A histidine on one helix of the target, a 3-demethylubiquinone-9 3-methyltransferase domain protein, faces the strands of a 79-residue minibinder. Every structure and outcome described here is a computational prediction about their interface, and none is measured.

Target: MNKITQQLWFEKDMEAALRCYTTLIPGSAVQWRTTLPADSPSGPAGHVTIAGFTLGDQRYLAFEAGKLDSFNHSFSISVECADQAEIDRLWHGLGDGGVIEQCGWLRDRWGLSWQIVPKCLGEWVYGADREKARRVAEAMLGMVKLEIAGLEAAARGD

Starting binder: GTAAIVYVNSDNGPPVVLAYVDDDKGKNVLSKMVEVEADATEEEKQAVIDELIQLVEDYQEEHGLDLPIKIIHYDVNEN

Folding the sequences together gives this model.
């Protein structure tokens, strides 16, 4: 049994968020849904909705329970993409109605922060060849949506 | 630049159709995502695609662009 489950609090529109995530992200699915059967500060019994879901192989709970603190950049979800088509799809899908940022970062329309990155990025940036790491990191810092071709050219020294 | 319509299938959520335009520097200048009803007919699916094609065409006309529109079908479950 997994000991760790990550939890997301949604003010509203949780079901729309879960549909978006489970459609766009491979291996993601809503597993179960329920409601809180007691009165709470968020409303009477049945007002708070709860769902268990996965993002890839990671277990999550989602609550829709009204206003709380907004999501912020201190937590984000990084998705390693296999190719440029997957980057483009996730970037445009998750970014729809949200905020496009830099270096592969975006906030979706529910406020959750994402990093849409190529799978190979970590090998270059965290690898032993520190000059290659520098070139790739500098290229990445100049991008909004990450472009694998540009990162590959930087890795080669072009 | 790039203009694309992407039909996204998944076993775990409703299909969606994405429309986007990226400029010559790769910056996204148009983006829209529409959910497709789980029981949509092929005609209803095509109607959503056609509507988003029109959205991209209207955007291009308004902004003086003439990018070919790529139509991509993507199955998330195969990645």
């Amino acid at each position: 049994m997994n000991k760790i489950t990550q939890q997301l609090w949604f003010e509203k529109d949780m079901e729309a968020a879960l549909r978006c995530y489970t459609t766009l992200i491979p291996g993601s699915a809503v597993q179960w849904r329920t409601t809180l059967p007691a009165d709470s500060p968020s409303g009477p019994a049945g007002h708070v909705t709860i769902a268990g879901f996965t993002l890839g192989d990671q277990r999550y709970l989602a609550f829709e329970a009204g206003k709380l603190d907004s999501f912020n950049h201190s937590f984000s979800i990084s998705v390693e993409c296999a190719d440029q088509a997957e980057i483009d799809r996730l970037w445009h899908g998750l970014g729809d109605g949200g905020v496009i940022e830099q270096c592969g970062w975006l906030r979706d329309r529910w406020g959750l922060s994402w990093q849409i990155v190529p799978k190979c990025l970590g090998e270059w940036v965290y690898g032993a060849d520190r000059e290659k790491a520098r070139r790739v990191a500098e290229a990445m810092l100049g991008m909004v949506k990450l472009e694998i071709a540009g990162l590959e050219a930087a890795a080669r020294g072009d | 630049g790039t203009a694309a319509i992407v039909y996204v299938n998944s076993d775990n959520g409703p299909p969606v159709v994405l429309a986007y335009v990226d400029d010559d520097k790769g910056k996204n200048v148009l983006s829209k995502m529409v959910e497709v009803e789980a029981d949509a007919t092929e005609e209803e699916k095509q109607a959503v695609i056609d509507e988003l094609i029109q959205l991209v065409e209207d955007y291009q006309e308004e902004h003086g662009l003439d990018l070919p529109i790529k139509i991509i079908h993507y199955d998330v479950n195969e990645n």

Each round makes replacements in the parent, the best binder so far.

Round 1. Is binding better after S10P, or not?

Prediction: Not; it's worse. Binder S10, in strand 1, hydrogen-bonds to the target's T22 backbone and rests against T23. The variant cannot be placed reliably, but proline lacks the hydroxyl and may distort the strand.

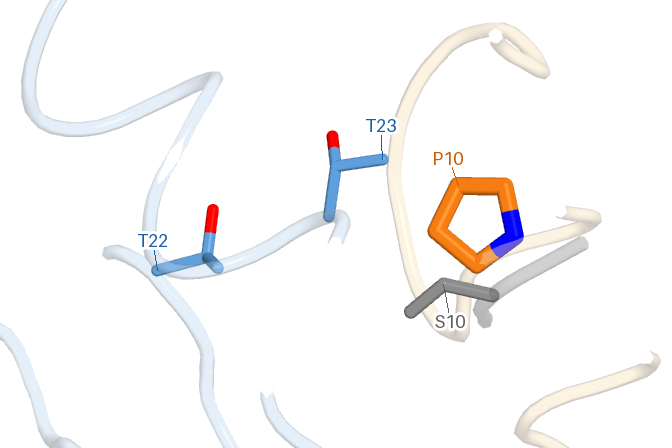
S10P beside target T22 and T23, with the old side chain gray, the new one orange and target residues blue. Each close-up shows one of several predicted models, with close polar atoms joined by dashes; the description keeps to bonds found in a majority of the models.

Round 2. Do V8Q, K32Y and M33E together strengthen, weaken or preserve binding?

Prediction: They weaken it greatly. In the parent, V8 leans on target R89, K32 grazes target D96, and M33 covers target G93 and D96. No dependable arrangement emerges for the variant. Making hydrophobic contacts polar may hurt, though no single replacement can be blamed.

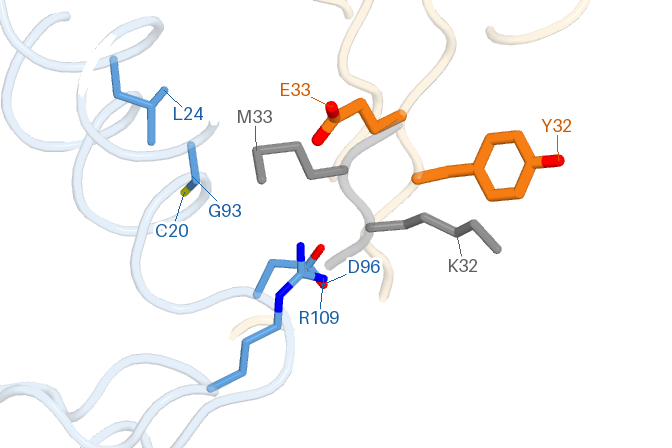
M33E and K32Y with target L24, G93 and D96.

Round 3. After D22E, does the binder attach better than before?

Prediction: No, about as before, so the parent stays. Both acids hydrogen-bond to target H92 and form a salt bridge with target K145. The longer glutamate also presses against H92 but approaches the target's acidic D88 and E147, perhaps cancelling any gain.

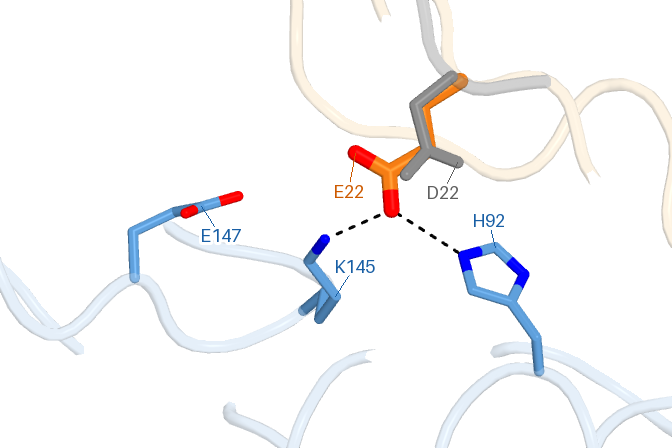
D22E with target H92, K145 and E147.

Round 4. Is binding better after Y20S, N28L and V76Y, or not?

Prediction: Not better; about unchanged, and none is kept. Binder S20 hydrogen-bonds to target H92, L28 reaches target G95 and I100, and Y76 bonds to the target backbone at T23 and L24. Losses may offset this, including binder L18's contact with target R89.

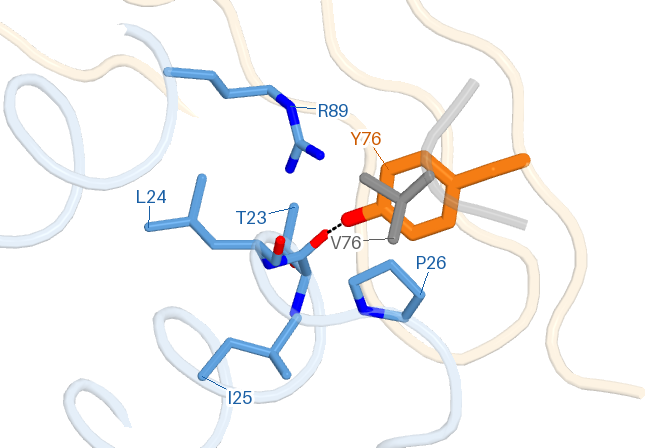
V76Y with target T23, L24 and P26.

Round 5. What is the best estimate for N12I, Y20W and V76I: stronger, weaker or preserved binding?

Prediction: Weaker. Isoleucine cannot reproduce binder N12's side-chain hydrogen bond to the backbone of target S28, while the other replacements add bulk at target H92 and P26. Without a trustworthy model of this complex, the cause stays open.

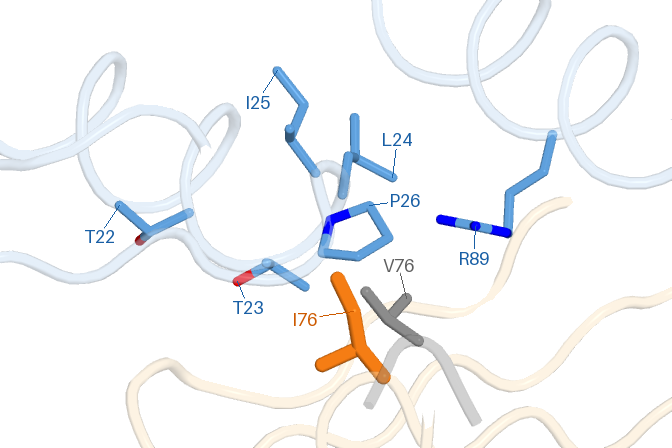
V76I with target I25, P26 and R89.

Round 6. With E35G, does the binder attach better?

Prediction: No, it attaches less well. Binder E35, in strand 3, forms a salt bridge with target R19. Glycine removes that side chain and may also loosen the strand, but the variant's placement is too uncertain to say which matters.

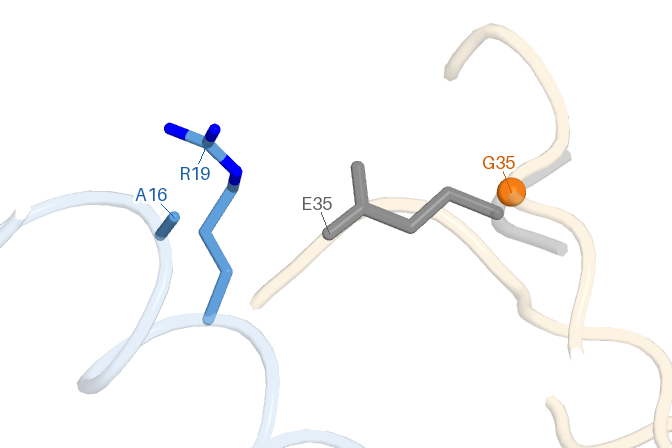
E35G with target A16 and R19.

Round 7. Is binding better after V29Y, or not?

Prediction: Far better, yes, and this becomes the parent. The valine in strand 3 has no lasting contact, whereas tyrosine reaches target H92 and I100. Binder L18 and S31 also engage H92, the serine through a hydrogen bond. The larger ring plausibly helps enclose the histidine.

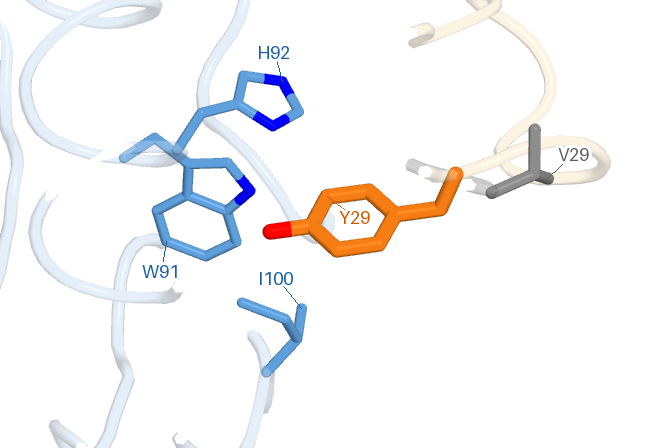
V29Y with target W91, H92 and I100.

Round 8. Does G13L strengthen, weaken or preserve binding?

Prediction: It weakens it, by this estimate. Leucine lies against target T22 and T23, which the loop glycine only brushes. However, binder S10 loses its hold on both, and V8 leaves target R89. The added bulk seems to displace more useful contacts.

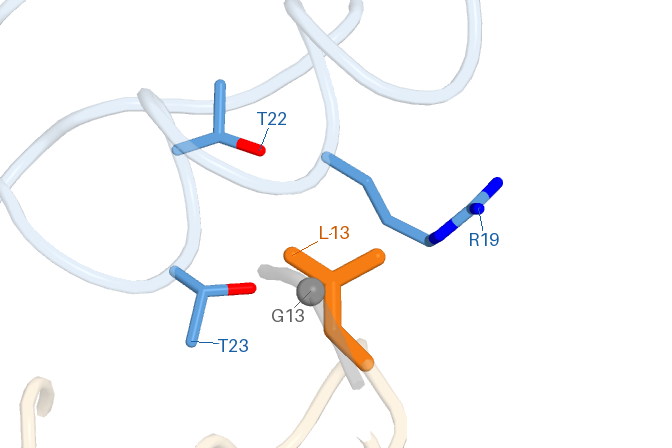
G13L with target R19, T22 and T23.

Round 9. After L18I, L30S and S31F, does the binder attach better?

Prediction: No, far less well. Binder position 18 loses target R89, and position 30 its faint touch on target H92. F31 reaches target G95 but cannot make serine's hydrogen bond to H92, and binder S10's bond to target T22 disappears. These effects cannot be separated here.

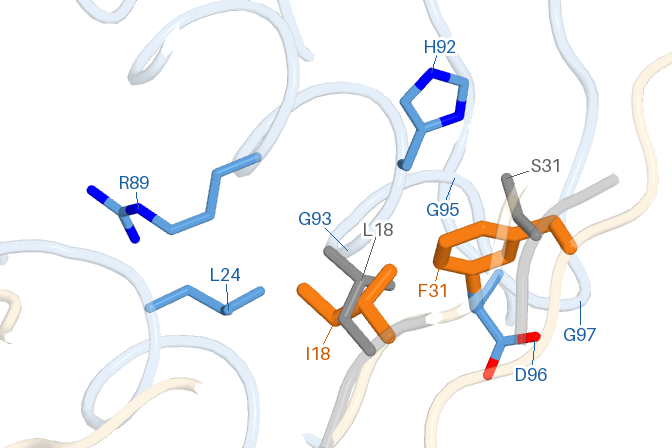
L18I and S31F with target R89, H92, G95 and D96.

Round 10. Is binding better after S31R, or not?

Prediction: Not; it's far worse. Arginine still hydrogen-bonds to target H92 and extends to target G95 and I100. But binder Y29 loses I100, and M33 loses its backbone hydrogen bond to target D96. A large residue here probably crowds its neighbors, which also fits the S31F variant.

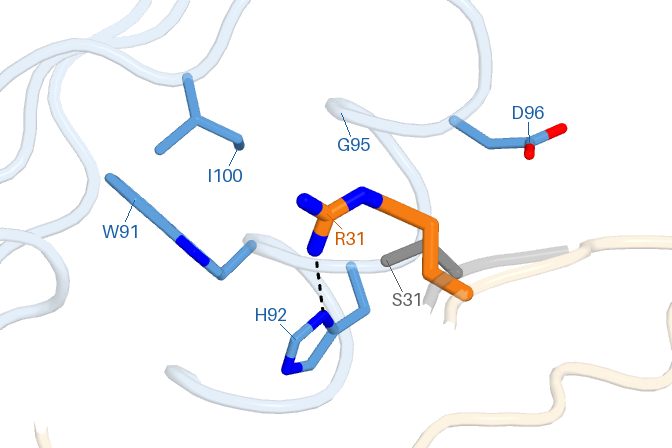
S31R with target H92, G95, D96 and I100.

Round 11. Do P14E, V21I and Y74E strengthen, weaken or preserve binding?

Prediction: They strengthen it, and all pass into the parent. Binder E74 forms a salt bridge with target R89, replacing tyrosine's hydrogen bond and packing. E14 retains proline's contacts with target R19 and T23, while I21 makes no stable contact. Binder Y20 also gains a hydrogen bond to target D88. Acids facing arginines may help, though no replacement is tested alone.

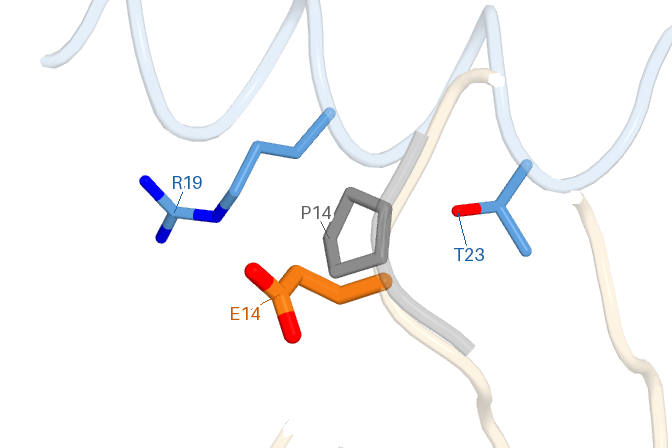
P14E with target R19 and T23.

Round 12. With N12E, E14R and D75G, does the binder attach better?

Prediction: No, about as before, and the parent stands. Binder position 12 loses its hydrogen bonds to target T22 and S28, R14 brings like charge near target R19, and position 75 stays off the interface. The contacts do not explain why this costs so little.

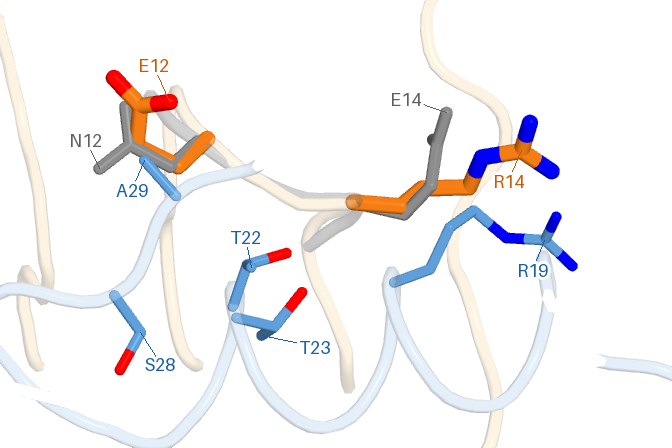
N12E and E14R with target R19, T22, S28 and A29.

Round 13. Is binding better after L18I alone, or not?

Prediction: Not; it's worse. Both side chains sit against target R89 and H92 from strand 2. Contacts shift elsewhere, with binder N12 losing its backbone bond to target T22. Branching closer to the backbone may alter how the sheet sits.

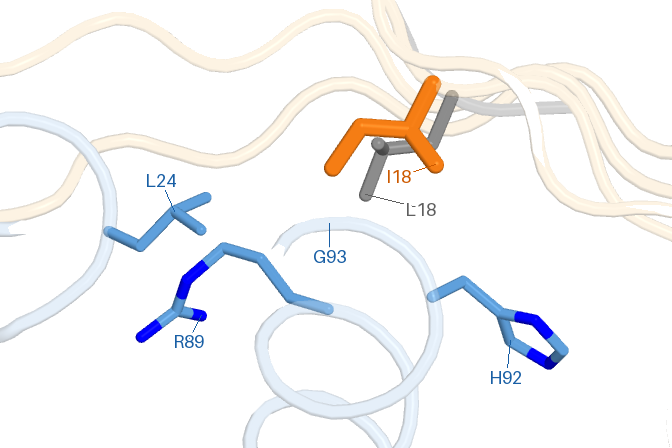
L18I with target R89, H92 and G93.

Round 14. What is the best estimate for N28S: stronger, weaker or preserved binding?

Prediction: Stronger, and serine joins the parent. The loop asparagine hydrogen-bonds to target W91 and rests on target H92, while serine only skims them. Binder E35 also loses its salt bridge to target R19, so the contacts leave this gain unexplained.

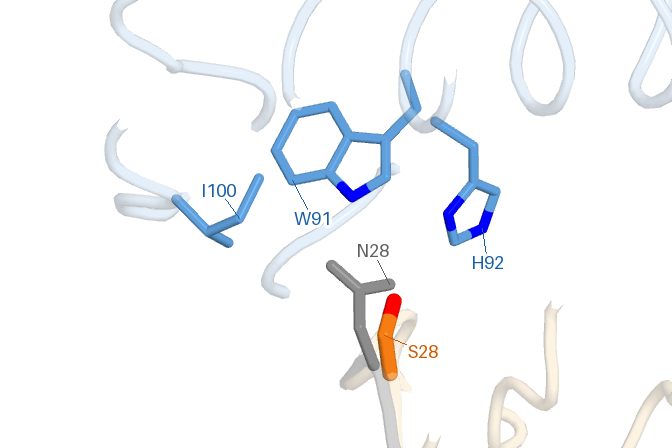
N28S with target W91, H92 and I100.

Round 15. After Y20N, does the binder attach better than before?

Prediction: No, far less well. Binder Y20, in strand 2, spans target D88 and H92 and hydrogen-bonds to D88; the shorter asparagine keeps only H92. Lost reach is a likely cause. Serine is tolerated here in round 4, but among other replacements and in a parent without the D88 bond.

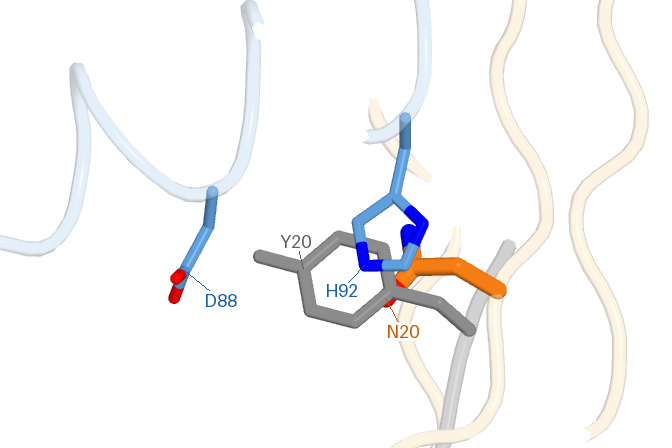
Y20N with target D88 and H92.

Round 16. Is binding better after V8Y, or not?

Prediction: Not; it's far worse. Tyrosine still meets target R89 from strand 1, but binder S10 and N12 lose their hydrogen bonds to target T22, and N12 its bond to target S28. The ring may shift this edge, and new contacts from binder D11 apparently cannot compensate.

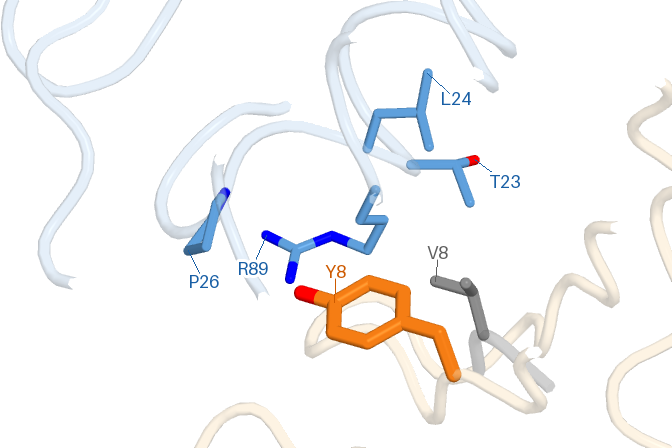
V8Y with target T23, P26 and R89.

Round 17. Do E14H, L18P and L30F strengthen, weaken or preserve binding?

Prediction: They weaken it greatly. Binder H14 and F30 keep their predecessors' contacts, while P18 loses target R89. Proline within a strand is the natural suspect, although it is not tested alone.

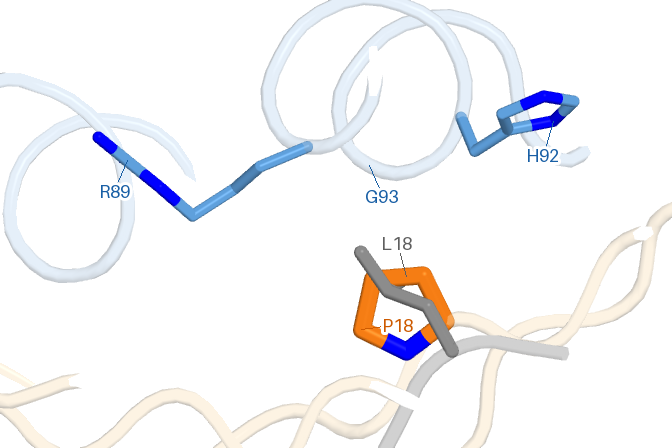
L18P with target R89, H92 and G93.

Which design comes out best? The round 14 variant, carrying P14E, V21I, N28S, V29Y and Y74E, is predicted to bind far better than the start, with a confidently modelled interface.

Its sequence: GTAAIVYVNSDNGEPVVLAYIDDDKGKSYLSKMVEVEADATEEEKQAVIDELIQLVEDYQEEHGLDLPIKIIHEDVNEN

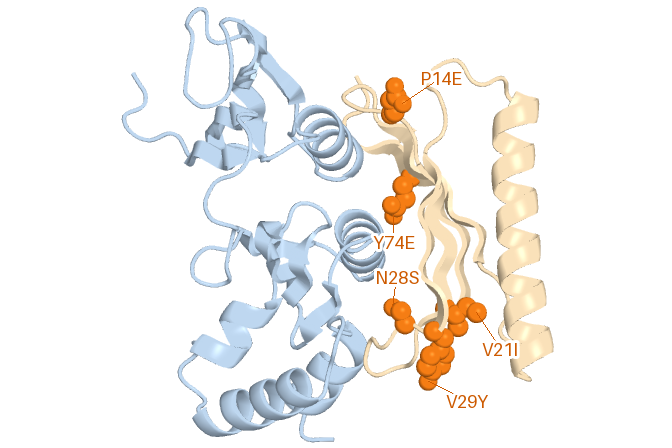
The whole final complex, target pale blue and binder pale orange, with side chains that differ from the start as orange spheres.

What does this target want from a binder? Around target H92, the predictions favor leucine at binder position 18, tyrosine at 20, a small hydrogen-bonding serine at 31, and an acid at 22 that also pairs with target K145. They prefer serine at binder position 28 and especially tyrosine at 29, although that ring is not among the final model's steady contacts.

Facing target R89, they favor compact binder V8 and, as part of a combined change, E74. Binder S10 and G13 suit the surface at target T22 and T23, and binder M33 covers target G93 and D96. Binder positions 12 and 14 look more forgiving. The predictions disfavor proline or glycine at the contacting strand positions tested, and bulk at 8, 13 or 31, where new contacts come at the expense of existing ones.